Target, an SH3 domain-containing protein from Streptomyces: MTKRSRPAAAAGLALGAALSLLGTAGTAEAAPAGTNGHATTVQAHSNLRDAPRTNSRIWGTTTKVTEAGVECYTRGQRVTAGGYTTDVWYLGTVIDYDIGHIYNNVWMWGGNVNVGADPAPGIPAC

Starting binder, a nanobody (VHH): QVQLQESGGGLVQAGGSLRLSCAASGNIRSLGSMGWYRQAPGKEREFVAAILSNGNTLYADSVKGRFTISRDNAKNTVYLQMNSLKPEDTAVYYCASIVDGYWGQGTQVTVSS

Predicted starting complex, target first:
């Protein structure tokens, strides 16, 4: 389901309750990490980059629809592809089971990330 | 909602061993790919090891040959066996559901020289 794929974000919105609840609101210390991931997929033939722009290093390129977890978004280079335009980019993790590899801390152009809207509800800004 | 709880951390001398556990509870269908990450003071969190949903394992270069990740699906628990520990392994260790974004609270590992 692509429009860039609009899988209505049926995905597990991570409720970051545990870490947020124990991180003691209002202190300068960050709560422990790990409550904001959003499971989704990224389209085939999507570049996994080191920055939210197209003139950035590519760590890898997906060959099929691939499992991903999104931590946060930012507004970067505005890109138009396949009739869709967005300046939203997602930072996250992509699992490539075919080569047995995990891409950590990679940027994905929002048009390739199957989270519904850009920015997706429930995914925080970085 | 899934909750992850790490245990097994502590203080150990260099060359020693620790076994970390990560127990998952809550509305678990399948844990999928699970991993261990660590964060030393003043540093970014870094990948340590993963066990993928197909059973394959992956390791950061800095721990290959010393650390072993495994899982017990009947107990919804993931383990990290850490051998030949070095002071550089000192960190808070976090268990994670890699793509679902659930994280544990962390367990401290301190390796004295």
């Amino acid at each position: 389901m692509t429009k860039r794929s609009r899988p209505a974000a049926a995905a597990g919105l991570a409720l970051g309750a545990a870490l947020s609840l124990l991180g003691t609101a209002g202190t300068a210390e960050a709560a422990p990490a790990g409550t904001n991931g959003h499971a989704t997929t990224v389209q085939a033939h999507s570049n996994l980059r080191d920055a939210p722009r197209t003139n950035s290093r590519i760590w890898g390129t997906t060959t099929k629809v691939t499992e991903a977890g999104v931590e946060c978004y930012t507004r970067g280079q505005r890109v138009t592809a396949g009739g869709y335009t967005t300046d939203v980019w997602y930072l996250g993790t992509v699992i490539d089971y075919d080569i047995g590899h995990i891409y950590n801390n990679v940027w994905m152009w929002g048009g390739n990330v199957n989270v519904g809207a850009d920015p997706a509800p429930g995914i925080p800004a970085c | 909602q899934v909750q992850l709880q790490e245990s097994g951390g502590g203080l150990v001398q260099a060359g020693g061993s620790l076994r970390l556990s990560c127990a998952a509870s809550g509305n678990i269908r399948s844990l999928g790919s699970m991993g261990w990450y660590r964060q030393a003071p003043g540093k970014e969190r870094e990948f340590v090891a993963a066990i993928l949903s197909n059973g394959n394992t992956l390791y950061a270069d800095s721990v290959k040959g010393r650390f072993t990740i495994s899982r017990d699906n009947a107990k919804n628990t993931v383990y990290l066996q850490m051998n030949s520990l070095k002071p550089e392994d000192t960190a808070v260790y976090y268990c994670a559901s890699i793509v679902d974004g659930y994280w544990g609270q962390g367990t401290q590992v301190t390796v004295s020289s």

The target site comprised strand residues His38 to Thr41, Glu67 to Gly69, Thr93, Ile95, Asp96, Gly100 and Ile102, and loop residues Thr27, Ala31, Pro32, Thr35 to Gly37, and Tyr97 to Ile99. Numbering was sequential along each chain and followed no antibody scheme.

All structures and binding effects were computational predictions; none was measured. Every edit was made in the binder, on the best design so far, called the template. The starting binder could not be placed on the target with confidence.

## Variant 1

Isoleucine 98 in CDR3, which had no assignable contacts, was changed to methionine. The predicted effect on binding was detrimental. The binding mode remained uncertain, leaving no contacts to explain the loss, and isoleucine was kept.

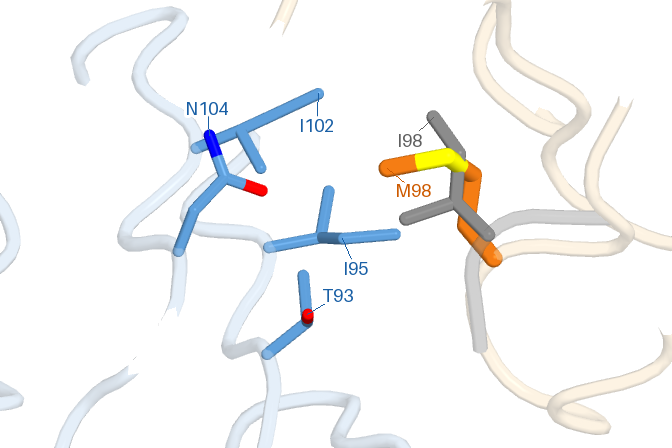
Isoleucine 98 to methionine with target Thr93, Ile95, Ile102 and Asn104; close-ups show old side chains in gray, new ones in orange and target residues in blue. In every panel, a dashed line is a polar contact in that particular model; the text goes by what most predictions agree on, which may be fewer bonds.

## Variant 2

Leucine 58 in CDR2, likewise without assignable contacts, was changed to phenylalanine. Modelled binding showed a loss relative to the template. Again no reliable placement emerged to explain the result, and leucine was kept.

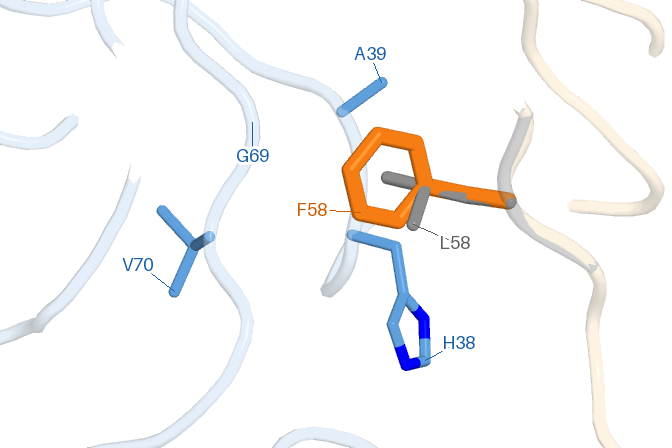
Leucine 58 to phenylalanine with target His38, Ala39, Gly69 and Val70, the old binder overlaid on the new pose.

## Variant 3

Aspartate 100 in CDR3, whose partners were also undefined, was changed to glycine. Predicted binding after the edit was much stronger, and the variant became the template. A defined pose appeared, with binder Gly100 grazing target Gly37 and Ala39. Removing a charged side chain probably let the loop approach this small, uncharged patch.

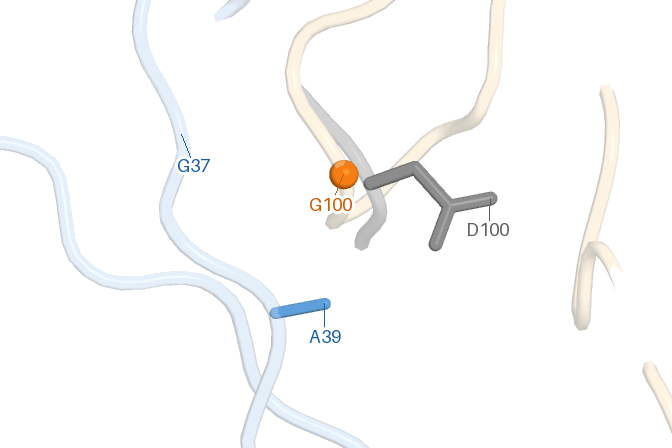
Aspartate 100 to glycine with target Gly37 and Ala39.

## Variant 4

Asparagine 56 in CDR2, hydrogen-bonded to the backbone of target Tyr97, was changed to arginine. The modelled complex appeared more stable, and the edit was carried forward. Arg56 bonded to the backbone of target Asp98 and Ile99 and lay against target Ile99 and Gly100. Its length and multiple hydrogen-bond donors probably suited this loop.

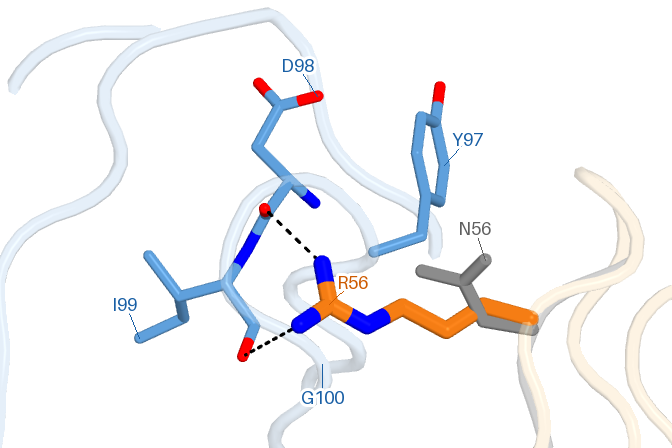
Asparagine 56 to arginine with target Tyr97, Asp98, Ile99 and Gly100.

## Variant 5

Valine 99 in CDR3, which rested against target Glu67, Ala68, Gly69 and Ile95, was changed to threonine. The edit increased predicted affinity and entered the template. Thr99 kept those contacts and added a hydrogen bond to target Glu67, although binder Ile98 lost contact with target Ile95. Threonine resembles valine in shape, so its hydroxyl probably supplied a partner for the carboxylate without spoiling the fit.

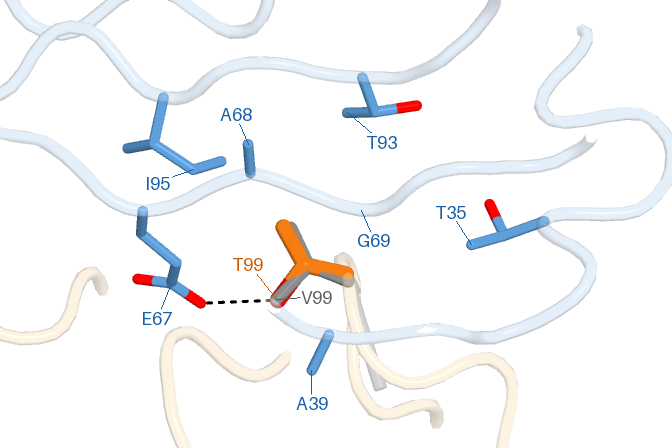
Valine 99 to threonine with target Glu67, Ala68, Gly69 and Ile95.

## Variant 6

Isoleucine 98, now in contact with target Ile102, was changed to histidine. The computed outcome was a large loss, and the edit was dropped. The binder no longer had a defined pose. A flat, polar ring was probably a poor substitute for a branched hydrocarbon on this nonpolar surface.

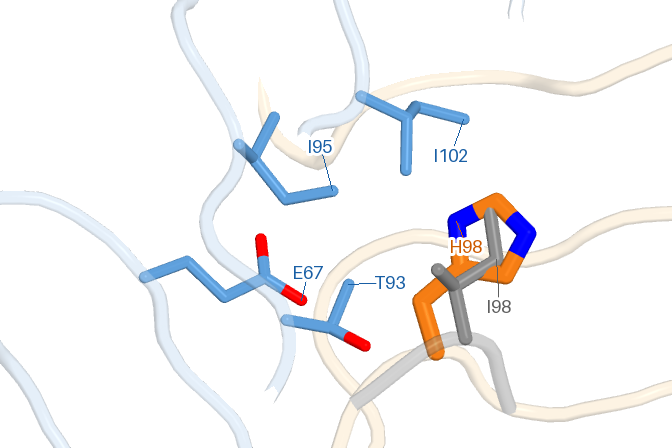
Isoleucine 98 to histidine with target Thr93, Ile95 and Ile102, the variant overlaid on the earlier pose.

## Variant 7

Glycine 32 in CDR1, in marginal contact with target Glu67, was changed to arginine. The predicted effect was inconsequential, and the template was kept. Arg32 bonded to the backbone of target Thr40 and lay along Glu67 without a salt bridge, while binder Ile98 regained target Ile95. The cost of ordering a flexible side chain may have offset these contacts.

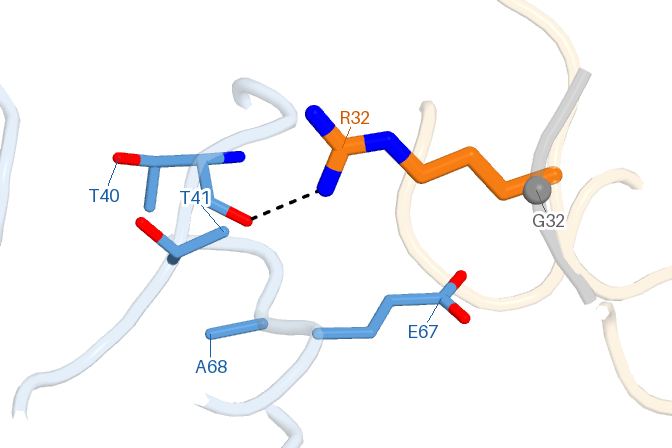
Glycine 32 to arginine with target Thr40, Thr41, Glu67 and Ala68.

## Variant 8

Glycine 32 to arginine was combined with two CDR2 edits, leucine 52 to phenylalanine and arginine 56 to threonine. Gly32 had grazed target Glu67, Leu52 had contacted target Ile95 and Tyr97, and Arg56 had held the target loop from Tyr97 to Gly100. Modelled binding was about level with the template, which was retained.

In a shifted pose, Arg32 formed a salt bridge with target Glu67 and bonded to the backbone of target Thr40 and Ala68. Phe52 additionally reached target Gly100 and Ile102, and binder Ser53 traded packing on target Tyr97 for a hydrogen bond. Thr56 made no persistent contact, so gains and losses may have cancelled.

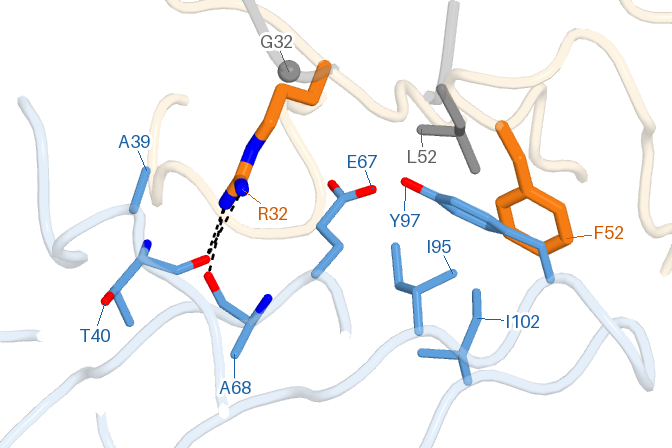
Leucine 52 to phenylalanine and glycine 32 to arginine with target Thr40, Glu67, Ala68, Ile95, Tyr97 and Ile102.

## Variant 9

The edits were serine 33 to aspartate in CDR1, isoleucine 98 to valine and glycine 100 to alanine. Ser33 had bonded to target Glu67 through backbone and side chain and contacted target Ile95. Ile98 had met target Ile102, and binder Gly100 had grazed target Gly37 and Ala39.

Predicted binding was much weaker, and the edits were discarded. No reliable pose remained. Repulsion between Asp33 and target Glu67, reduced packing at 98 or crowding at 100 could each have contributed.

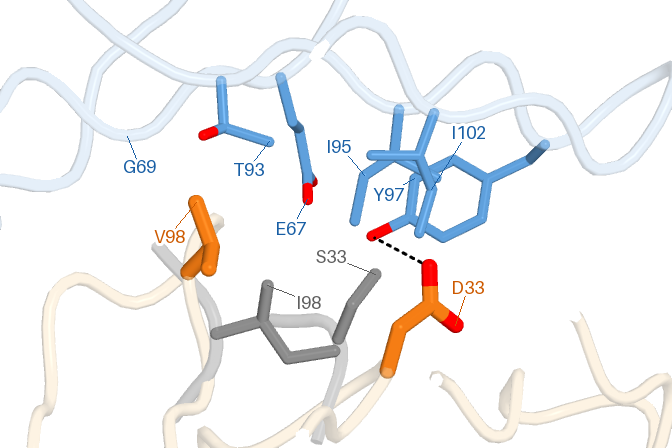
Isoleucine 98 to valine and serine 33 to aspartate with target Glu67, Ile95, Tyr97 and Ile102.

## Variant 10

CDR2 received leucine 52 to alanine, arginine 56 to isoleucine and leucine 58 to phenylalanine. Leu52 had contacted target Ile95 and Tyr97, Arg56 the target loop from Tyr97 to Gly100, and Leu58 target Gly100 and Ile102.

The modelled complex appeared far less stable than the template, which was kept. The binder could not be placed reliably. Lost nonpolar surface at 52, lost donors at 56 and added bulk at 58 were all plausible causes.

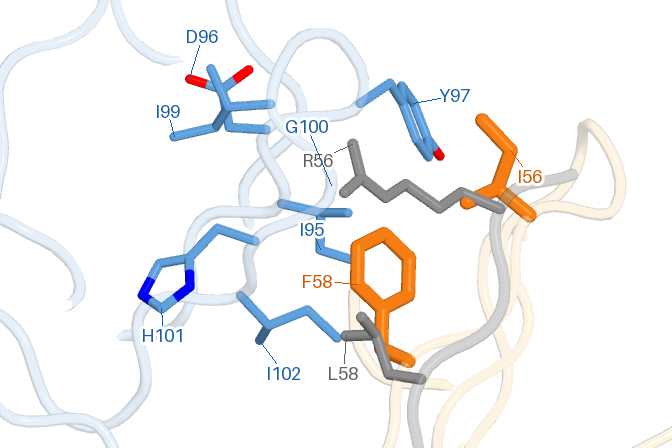
Leucine 58 to phenylalanine and arginine 56 to isoleucine with target Tyr97, Ile99, Gly100 and Ile102.

## Variant 11

Serine 53 in CDR2, which bonded to target Glu67 and touched target Tyr97, was changed to tryptophan. The edit sharply decreased predicted affinity and was not kept. Trp53 lay against target Tyr97, but the bond to Glu67 was gone and the pose moved. Binder Ser33 also lost its backbone bond to Glu67 and gained a bond to Tyr97. A weakened hold on the glutamate, with nothing to compensate, was the likely cause.

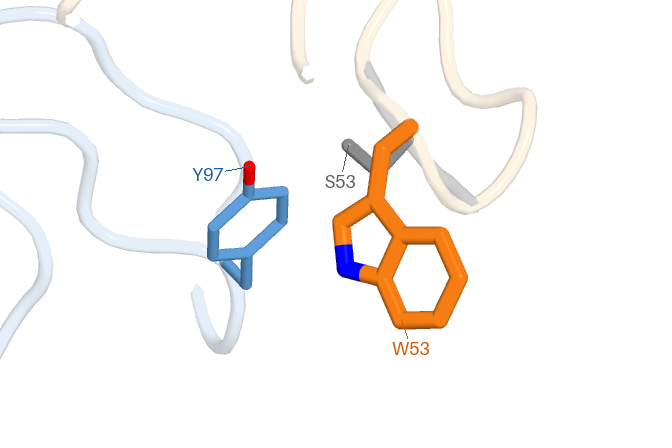
Serine 53 to tryptophan with target Tyr97, the old binder overlaid on the new pose.

## Variant 12

The edits were serine 53 to arginine, leucine 58 to phenylalanine and glycine 100 to serine. Ser53 had engaged target Glu67 and Tyr97, Leu58 target Gly100 and Ile102, and binder Gly100, lightly, target Gly37 and Ala39. The computed outcome was a large loss, and the template stood. No defined pose survived. Each edit added bulk, which suggested crowding, but their effects could not be separated.

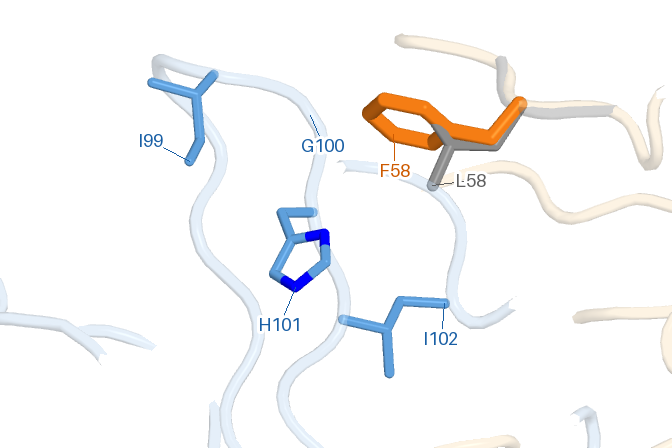
Leucine 58 to phenylalanine with target Ile99, Gly100, His101 and Ile102, the variant overlaid on the earlier pose.

## Variant 13

Alanine 50 in CDR2, which just reached target Ile102, was changed to serine. The predicted effect was strongly detrimental, and alanine was kept. The pose shifted, yet Ser50 made the same faint contact. A hydroxyl may have been unfavorable beside the isoleucine, but the contacts did not explain so large a loss.

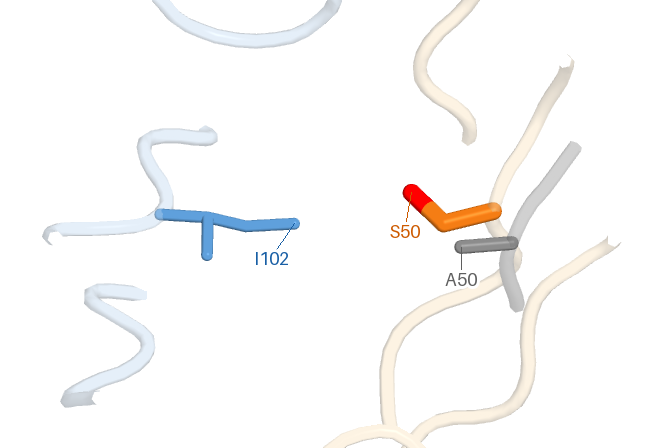
Alanine 50 to serine with target Ile102.

## Variant 14

The edits were alanine 50 to tyrosine, asparagine 54 to leucine in CDR2, and isoleucine 98 to serine. Ala50 had grazed target Ile102, Ile98 had packed against it, and Asn54 had rested on target Tyr97. Modelled binding fell far below that of the template, which was retained. The pose became uncertain. Crowding at 50 or lost nonpolar contact at 98 may have contributed, but no edit could be singled out.

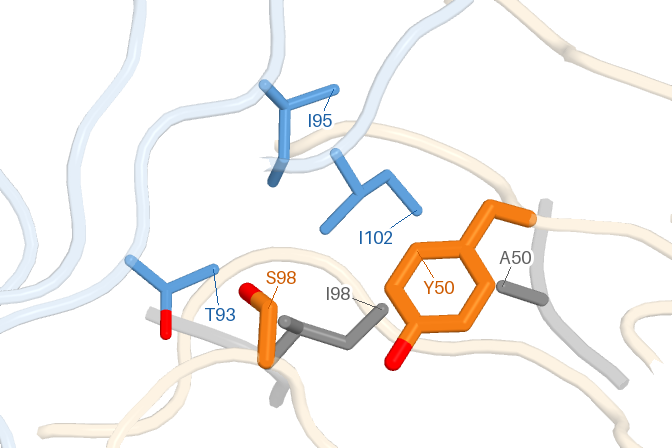
Isoleucine 98 to serine and alanine 50 to tyrosine with target Thr93, Ile95 and Ile102.

## Variant 15

Arginine 29 to leucine in CDR1 was combined with glycine 32 to arginine and serine 53 to tryptophan. Arg29 had made no persistent contact, Gly32 had grazed target Glu67, and Ser53 had engaged target Glu67 and Tyr97. Predicted binding was stronger, and all three edits entered the template.

Leu29 brushed target Ala39, Trp53 lay against target Tyr97, and binder Ile98 regained target Ile95. Arg32 formed a salt bridge with target Glu67 and bonded to the backbone of target Thr40 and Ala68. Alone, Arg32 had been about neutral and Trp53 strongly unfavorable. The salt bridge may have replaced the hold on Glu67 that Ser53 had provided, although the share of Leu29 was unknown.

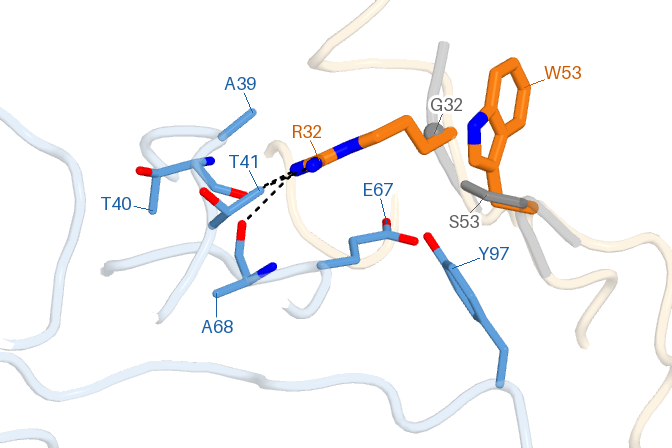
Glycine 32 to arginine and serine 53 to tryptophan with target Thr40, Glu67, Ala68 and Tyr97.

## Variant 16

The edits were arginine 32 to glycine, arginine 56 to asparagine and threonine 99 to leucine. Arg32 had engaged target Thr40, Glu67 and Ala68, and Arg56 target Asp98 to Gly100. Thr99 had bonded to target Glu67 and contacted target Ala68, Gly69 and Ile95.

The modelled complex appeared far less stable, and the edits were discarded. No reliable pose remained. Together they removed partners of target Glu67 and the longer reach at 56, probably loosening both CDR1 and CDR3 on the strand and CDR2 on the loop.

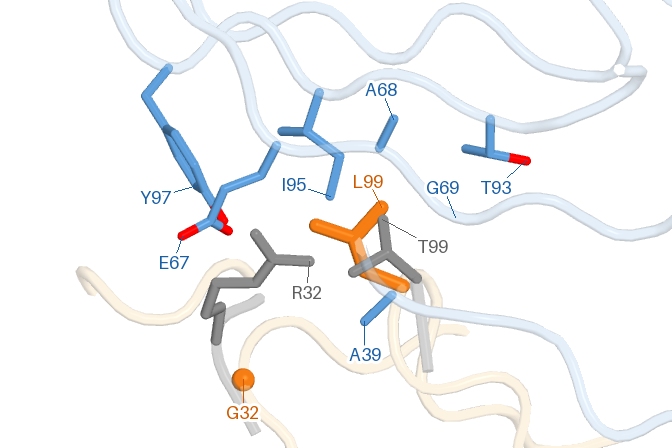
Threonine 99 to leucine and arginine 32 to glycine with target Glu67, Ala68, Gly69 and Ile95.

## Variant 17

Binder glycine 100, lightly touching target Gly37, His38 and Ala39, was changed to serine. The edit greatly decreased predicted affinity, and glycine was kept. The binder lost its defined pose, as it had lacked one whenever this position carried a side chain. Either space was too limited or the loop needed a backbone conformation favored by glycine.

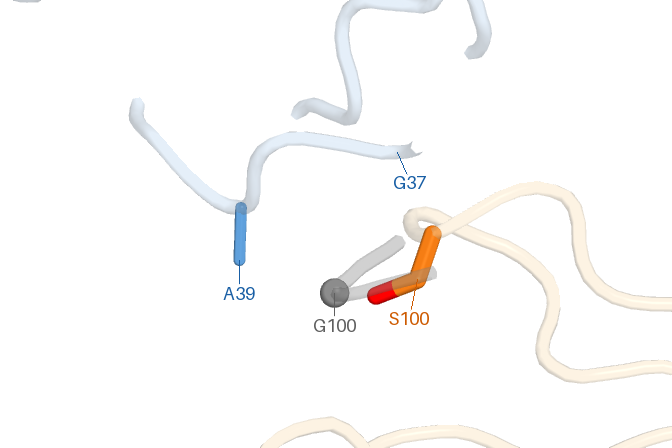
Glycine 100 to serine with target Gly37 and Ala39.

## Final design and target preferences

The best design overall was variant 15: QVQLQESGGGLVQAGGSLRLSCAASGNILSLRSMGWYRQAPGKEREFVAAILWNGRTLYADSVKGRFTISRDNAKNTVYLQMNSLKPEDTAVYYCASITGGYWGQGTQVTVSS

It differed from the start by Leu29, Arg32, Trp53, Arg56, Thr99 and Gly100. Its predicted binding was far better, and its interface was modelled with confidence.

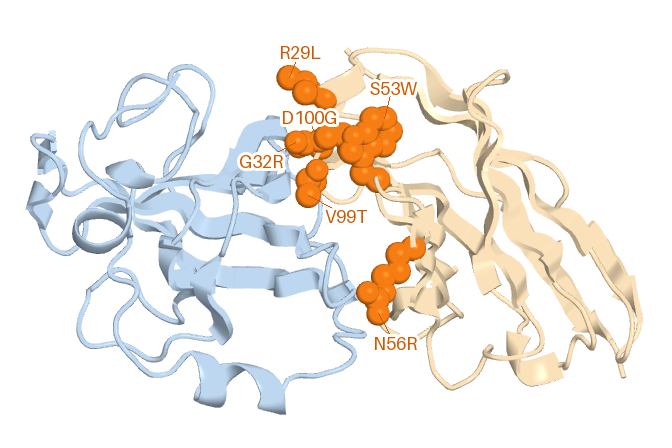
The final complex, with the target in pale blue, the binder in pale orange and side chains differing from the start as orange spheres.

The predictions favored surrounding target Glu67 with hydrogen-bond donors and a positive charge, here binder Ser33, Thr99 and Arg32. They favored nonpolar cover for target Ile95 and Ile102, supplied by binder Leu52, Leu58 and Ile98. Binder Leu52, Trp53 and Asn54 enclosed target Tyr97, while a long donor, Arg56, reached the adjoining loop backbone. Framework Tyr37 and Trp103 of the binder rested on target Ala31.

The clearest predicted preference was for glycine at binder position 100, facing target Gly37 to Ala39. The predictions argued against a side chain there, against replacing binder Ala50 or Ile98 with polar residues, and more tentatively against phenylalanine at 58. Tryptophan at 53 was favored only alongside Leu29 and Arg32, which suggested that a bond to target Glu67 should not be given up without a replacement.